# Nanobody mutants against a bacterial DUF6883 domain-containing protein

The target is a bacterial DUF6883 domain-containing protein.

Target sequence: MKLPHADRLEIPKAKVVEYLLSSTHRAGRGKAGFFSAFGFQVSSWEALADALRQQARDNAVTLSEDTPFGTRYVIEGPLAASNGRQLQVRTVWFIDEGGQVPRFVTAYPLKRRMP

Starting nanobody, numbered sequentially along the chain: EVQLVESGGGLVQPGGSLRLSCAASGRTFSSLILAWFRQAPGQEREFVAGIFRSGSNILYADSVRGRFTNSRDNSKNTLYLQMNSLRAEDTAVYYCAAVEGGKPLRWDSPKSFDYWGQGTLVTVSS

Structure prediction before any mutation:
Amino acid sequence: MKLPHADRLEIPKAKVVEYLLSSTHRAGRGKAGFFSAFGFQVSSWEALADALRQQARDNAVTLSEDTPFGTRYVIEGPLAASNGRQLQVRTVWFIDEGGQVPRFVTAYPLKRRMP
Amino acid sequence: EVQLVESGGGLVQPGGSLRLSCAASGRTFSSLILAWFRQAPGQEREFVAGIFRSGSNILYADSVRGRFTNSRDNSKNTLYLQMNSLRAEDTAVYYCAAVEGGKPLRWDSPKSFDYWGQGTLVTVSS
């Protein structure tokens, strides 16, 4: 099963630049080290955004949870790095109640090796 | 306690359509997350379609997306599965399943669901 409306994924620039790739963001700086080690840079933040969209399209929903405000979706699977390597990530998306646009919440590195 | 009763199964030719219903009784239907599972002979139960409490977000197995439509009518306490463009591989016993909402859910696991119907047989054959 796949994320609903995966053709319309919304990723705000600030989530990539000021959070995922920010070395100074309190909640994000460990993630920034992870993504930068795979060649993602603030100057070309669209590459990470596109890779996150593709990861969400290509992999099955692992978990979901509905809330009064909408539905949260968790997707685990490989993300293609700009340097041709694959890295395992968990992405989290939210569809507001009554909405049709999954918006990016966060991403986590997964430390398990691919078999 | 929630009781679930499926209906609408039968014999149909390839390319045909069926509509399954799942009538629920007992506790509040609107608090339930609902799903359809199916089981072919010699196979494990597999997820077909799921629907959250509001009915606004729906998940489908890749094998049925575009052919099946899952819906719920909270005023009638009923879950529906409209099955179009049926194929021989859709032959199975179809089960309605339910669980209370508000928790993270693994849709592909039958263990995620607390309440089950008896099943209704769908046979797709010429």

All structures and binding outcomes here rest on scored predictions, not on measurements.

## N57→Q

Binder N57, in CDR2, hydrogen-bonds to target T71. Predicted affinity rises with N57→Q, and this mutant replaces the starting design as the incumbent. Q57 hydrogen-bonds to target Y73 and the G99 backbone and rests against I95. The extra methylene probably lets the amide reach these partners while adding nonpolar contact.

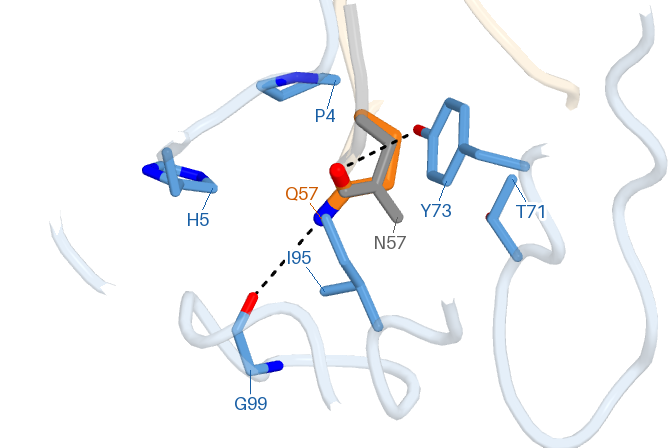
N57→Q near target P4, H5, T71, Y73, I95 and G99, with the old side chain gray, the new one orange and target residues blue. Dashes in these pictures mark polar contacts in a single prediction; the text follows the consensus of the predictions, so the two can differ.

## G102→P

The backbone of G102, in CDR3, hydrogen-bonds to target D66. G102→P is computed to be strongly unfavorable and is dropped. The model finds no reliable binding pose. Proline lacks an amide hydrogen and restricts the backbone, which this version of the loop may not accommodate.

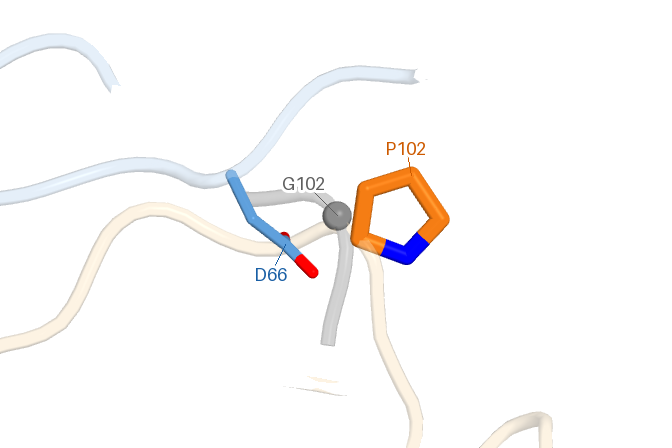
G102→P beside target D66.

## S56→G, I58→Y, K103→V and L105→T

In CDR2, S56 hydrogen-bonds to target E97 and I58 grazes P4. In CDR3, K103 lightly touches target S64 and E65, while L105 pairs backbone to backbone with S64. With all four mutated, the nanobody is much less likely to bind, by the model, and the incumbent stays. Its placement is too uncertain to single out a cause.

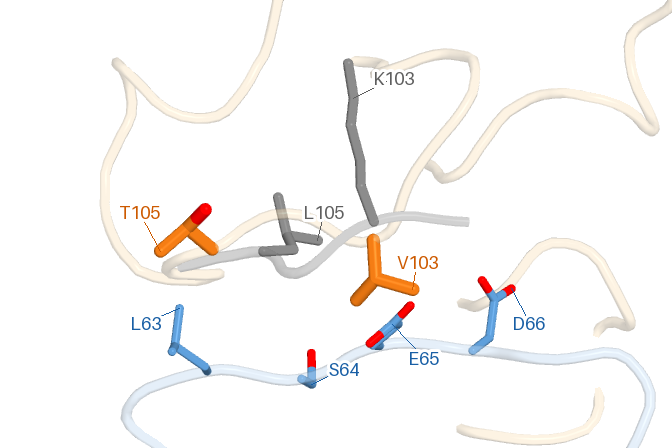
K103→V and L105→T, superposed on the earlier pose, with target L63, S64, E65 and D66.

## F52→M, G101→S, P104→I and L105→I

CDR2 residue F52 lies against target S64, D66, T71 and Y73. In CDR3, G101 skims target D66, P104 contacts E65, and L105 makes its backbone bond to S64. The combined mutant is far superior by the score and becomes the incumbent.

M52 keeps contact with target D66 and T71, S101 only brushes D66, I104 covers L63 as well as E65, and I105 preserves the bond to S64. Binder R53 trades its backbone bond to target D66 for a bond to the T67 backbone and a salt bridge with E97. Binder S54 and S56 release E97, and the S56 backbone bonds to target H5. The β-branched isoleucines may stabilize an extended CDR3 along the target strand, but this mutant cannot apportion the credit.

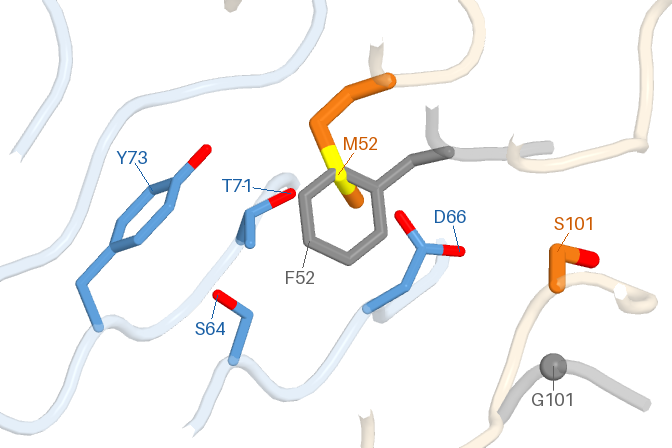
F52→M and G101→S with target S64, D66, T71 and Y73.

## I33→F

I33, in CDR1, sits against target D66. Predicted affinity falls sharply with I33→F, which is discarded. No dependable pose emerges, possibly because the ring is too bulky for a spot where all three CDRs approach D66.

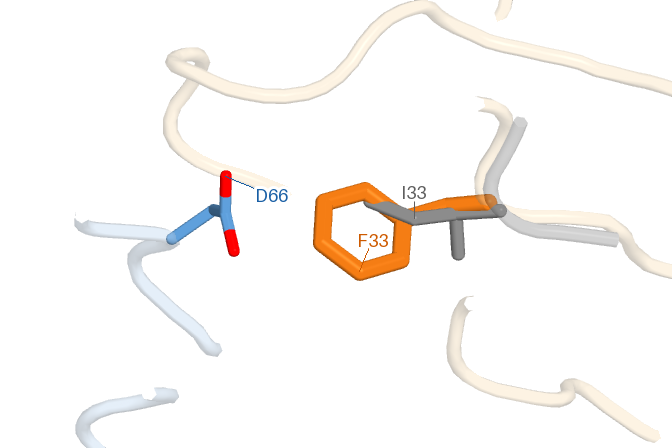
I33→F next to target D66.

## R53→K and I58→F

In CDR2, R53 bridges target D66 and E97 and bonds to the T67 backbone, whereas I58 only grazes P4. The pair of mutations is computed to be highly unfavorable, leaving the incumbent in place. K53 retains the D66 salt bridge but loses E97 and T67, and F58 merely brushes target K2 and P4. Binder S56 also loses its contacts with target G98 and G99, and Q57 its bond to the D96 backbone. Lysine probably cannot span the partners that arginine's broad guanidinium reaches, although F58 may contribute.

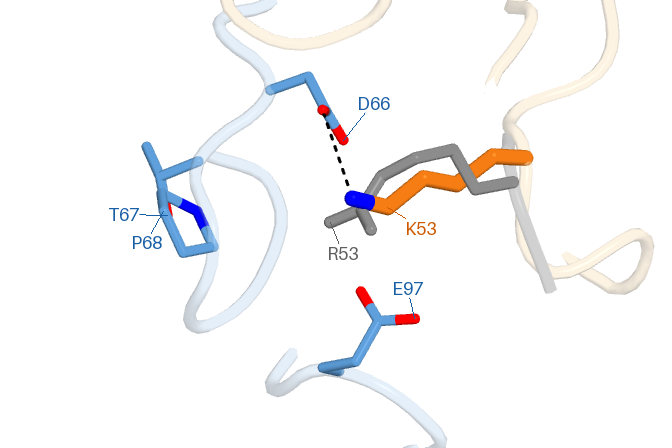
R53→K with target D66, T67, P68 and E97.

## I33→V, Q57→N, S101→A and R106→Y

Binder I33 contacts target D66, S101 skims it, and CDR3 residue R106 leans on L63. Binder Q57 touches target P4 and I95 and bonds to Y73 and the D96 backbone. This mutant is far inferior by the score and is not kept.

V33, A101 and Y106 make much the same contacts as before. N57 still touches target P4 and I95 but bonds to H5 instead. Binder G102 now pairs with the target D66 backbone, while S56 loses G98 and G99, and binder D62 loses a salt bridge to target K2. The shorter amide is a plausible cause, given the earlier gain from N57→Q alone.

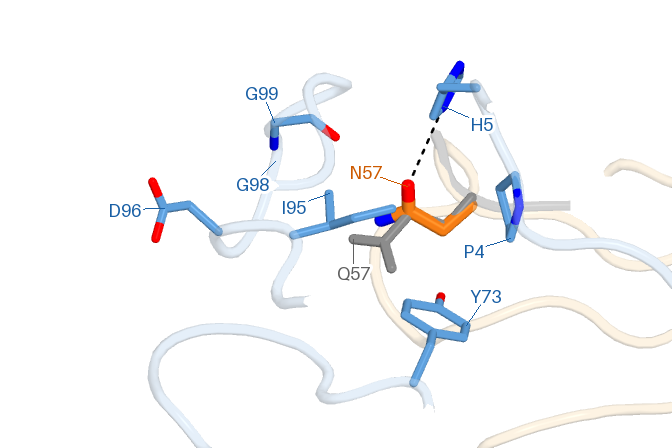
Q57→N among target P4, H5, Y73, I95, D96, G98 and G99.

## M52→L, Q57→V, S101→Y and G102→F

Binder M52 rests on target D66 and T71, and Q57 bonds to Y73 and the D96 backbone. Binder S101 lies near target D66, to which the G102 backbone bonds. The four mutations make the nanobody far less likely to bind, by the model, and are set aside. The mutant cannot be placed with confidence. Valine cannot replace glutamine's side-chain hydrogen bonds, and the new rings may crowd D66.

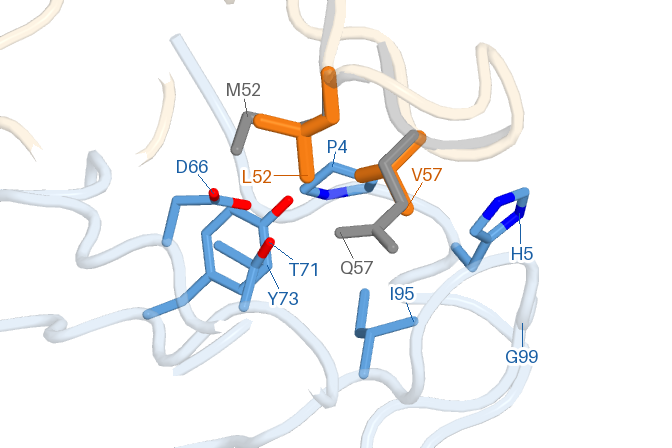
Q57→V and M52→L, overlaid on the earlier pose, with target P4, H5, D66, T71, Y73, I95 and G99.

## R53→N, I58→M, S101→R and W107→Y

Binder R53 engages target D66, T67 and E97, while I58 and S101 lightly touch P4 and D66, respectively. W107, in CDR3, lies against target M1 and S64 and hydrogen-bonds to the latter. Predicted affinity drops steeply, so the incumbent stands. Without a reliable pose the reason is uncertain, but asparagine cannot form salt bridges, and tyrosine may not reproduce the indole's fit.

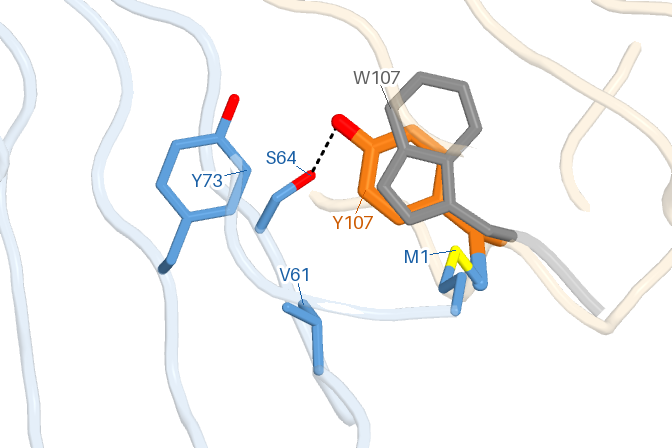
W107→Y with target M1, V61, S64 and Y73.

## S56→L and R106→W

Binder S56 bonds through its backbone to target H5, touches G98 and bonds to the G99 backbone. Binder R106 contacts target L63. The mutant is about level with the incumbent by the score and is not adopted. L56 keeps H5 and G98 and exchanges the G99 bond for contact with Q100, while W106 stays on L63. Binder Q57 loses its bond to target D96. Both sites appear to tolerate bulk, with gains and losses perhaps cancelling.

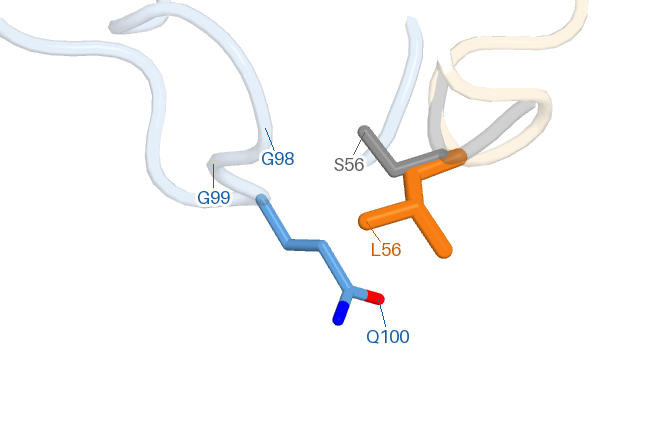
S56→L beside target G98, G99 and Q100.

## G102→P and R106→I

The binder's G102 backbone bonds to target D66, and R106 rests on L63. Together, G102→P and R106→I are computed to be favorable, and the mutant becomes the incumbent.

P102 only skims target D66 and T67, and I106 only skims T62 and L63, but binder S101 now hydrogen-bonds to D66. Binder S56 no longer nestles against target G98, and the Q57 bond to target D96 and binder D62's salt bridge to K2 disappear. The same proline was strongly unfavorable earlier, so its effect seems to depend on its neighbors. With serine at 101 and isoleucines nearby, it may stiffen a suitable loop shape, though its effect cannot be separated from that of I106.

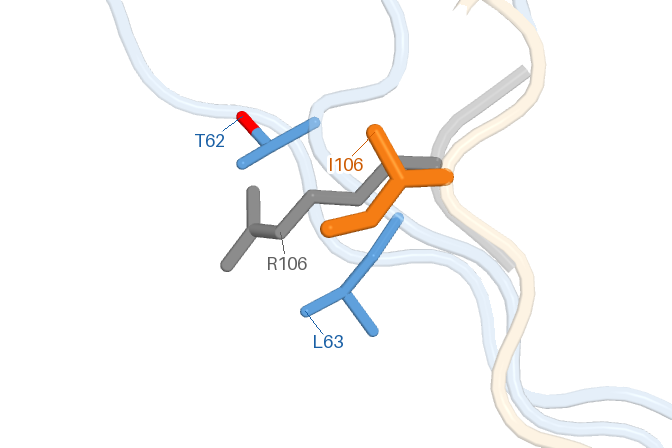
R106→I with target T62 and L63.

## Q57→N, S101→A, P102→G and I106→Y

Binder Q57 now contacts target P4, Y73 and I95 and bonds to T71 and Y73. Binder S101 bonds to target D66, while P102 and I106 make only glancing contacts. Predicted affinity falls a long way, and the incumbent is retained.

N57 keeps target P4 and I95 but bonds to H5 and the G99 backbone instead. A101 has no hydroxyl for D66, although G102 regains its backbone bond there, and Y106 lies on L63. Losing the Q57 and S101 bonds may outweigh these gains.

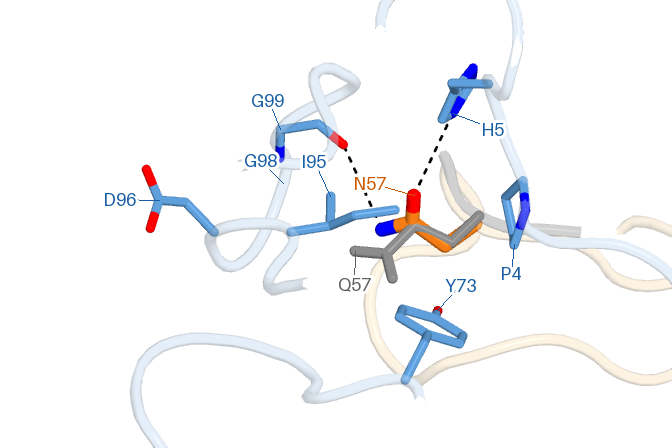
Q57→N with target P4, H5, Y73, I95, D96, G98 and G99.

## I104→S and I105→Y

In CDR3, I104 covers target L63 and E65, and I105 pairs with the S64 backbone. By the model, this mutant is much less likely to bind, and it goes no further. No convincing pose is found. Serine offers little nonpolar surface to L63, and tyrosine may disturb the backbone pairing.

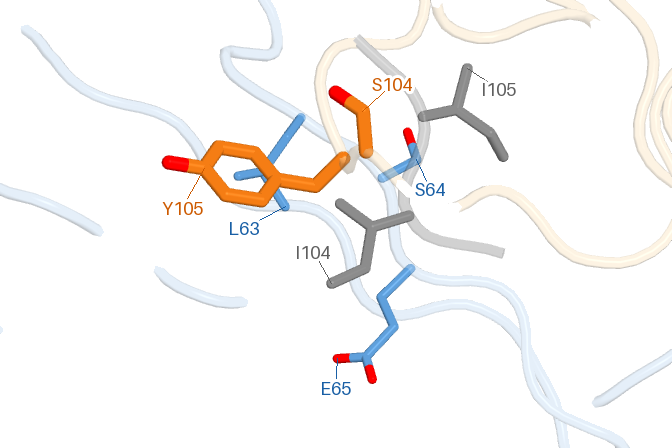
I105→Y and I104→S, placed on the earlier pose, with target L63, S64 and E65.

## I105→L

Binder I105 meets target S64 through a main-chain hydrogen bond. Restoring leucine is computed to be strongly unfavorable, so isoleucine stays.

The S64 bond survives, but binder M52 and S101 lose their contacts with target D66, and R53 loses its bond to T67. Binder Q57 and D62 regain target D96 and K2, respectively. The side chain at 105 thus seems to act indirectly, with isoleucine's shape holding the loops in position around D66. Branching may not be enough, since threonine appeared here in an unfavorable mutant, albeit with other mutations.

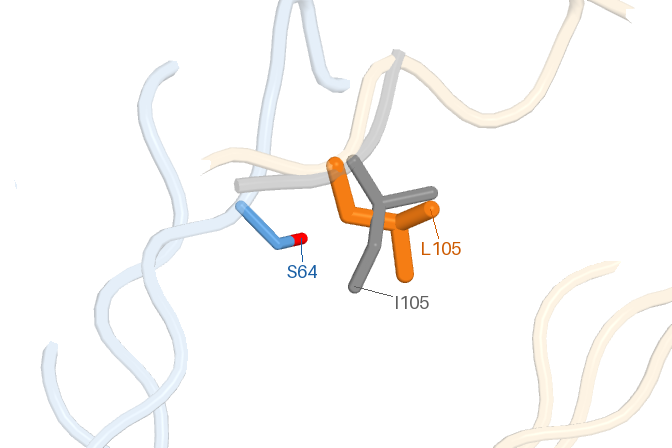
I105→L opposite target S64.

## Q57→N and I105→L

Binder Q57 bonds to target T71 and Y73, and I105 to the S64 backbone. Reverting both gives a mutant that is markedly inferior by the score and is not carried forward. It has no trustworthy pose. Because I105→L alone causes a large predicted loss, this says little more about position 57.

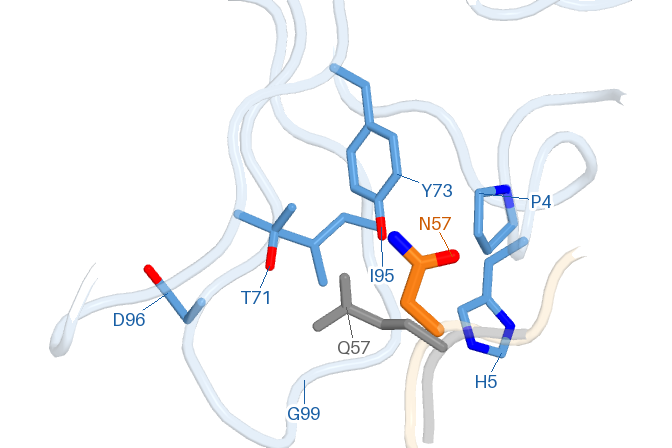
Q57→N, superposed on the earlier pose, with target P4, H5, T71, Y73, I95, D96 and G99.

## Q57→K and L59→R

In CDR2, Q57 sits among target P4, T71, Y73 and I95, and L59 lies against M1, P4, V61 and Y73. Predicted affinity falls heavily with the two basic residues, and the incumbent holds. The model cannot settle on a pose, perhaps because the mutations push positive charge into a largely nonpolar patch near target K2.

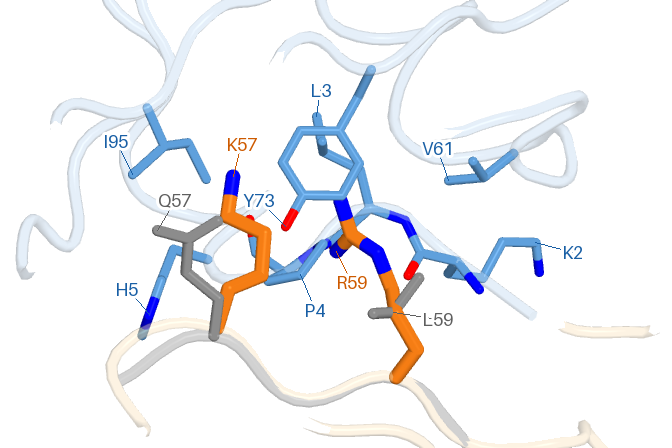
Q57→K and L59→R, overlaid on the earlier pose, with target K2, L3, P4, H5, V61, Y73 and I95.

## S54→D and I105→G

CDR2 residue S54 grazes target E97 and G98, and I105 pairs with the S64 backbone. The mutant is far inferior by the score, and neither mutation is kept. Its pose is unresolved. Aspartate may repel E97, and glycine may leave CDR3 too flexible to lie along the target strand.

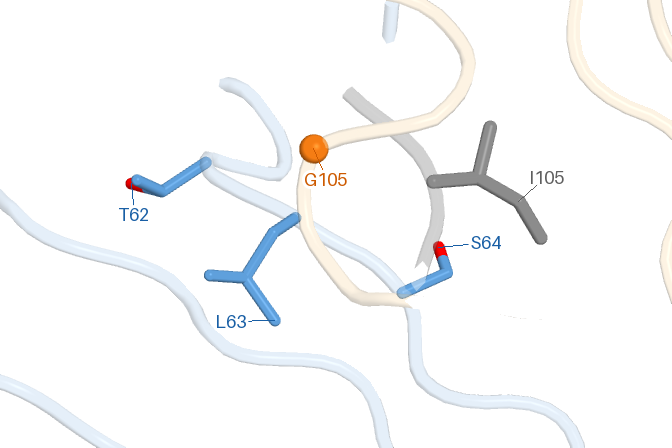
S54→D's companion mutation I105→G, placed on the earlier pose, with target T62, L63 and S64.

## The final design and what the target favors

The best design carries F52→M, N57→Q, G101→S, G102→P, P104→I, L105→I and R106→I. It is far superior to the start by the score, and its interface is modelled with confidence.

Final sequence: EVQLVESGGGLVQPGGSLRLSCAASGRTFSSLILAWFRQAPGQEREFVAGIMRSGSQILYADSVRGRFTNSRDNSKNTLYLQMNSLRAEDTAVYYCAAVESPKIIIWDSPKSFDYWGQGTLVTVSS

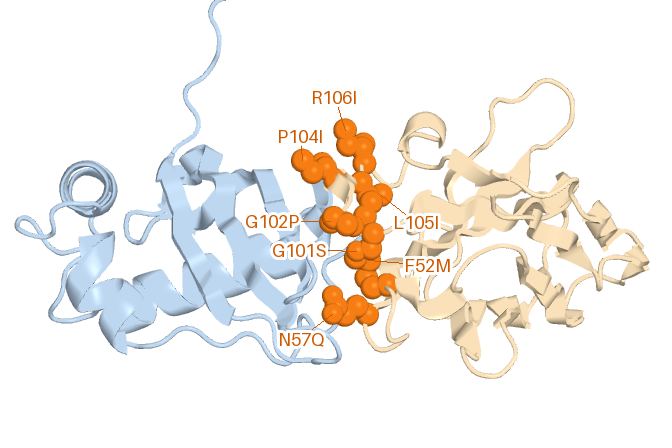
The final complex, with the target pale blue, the binder pale orange and side chains that differ from the start as orange spheres.

The predictions favor a CDR3 that runs along the target's L63–D66 strand, with the backbones of binder K103 and I105 pairing with D66 and S64. Isoleucine at 105 is preferred even to leucine. Nonpolar I104 covers target L63 and E65, and P102 is favored only in its later context, alongside I106.

Around target D66, the favored binder has compact or flexible nonpolar residues at 33 and 52, a small hydrogen-bond donor at 101, and an arginine at 53 that also reaches target T67 and E97. Position 57 favors glutamine, long enough to bond to target T71 and Y73 while touching P4 and I95. Binder L59 covers the nonpolar patch around target P4 and V61, while F47, W107 and D108 gather at target M1, and W107 also bonds to S64. Binder positions 56 and 106 appear more permissive.

The predictions disfavor phenylalanine at 33 and replacement of I105. With less certainty, since these mutations came in combinations, they also argue against shortening R53, adding positive charge at 57 and 59, and placing an acid near target E97.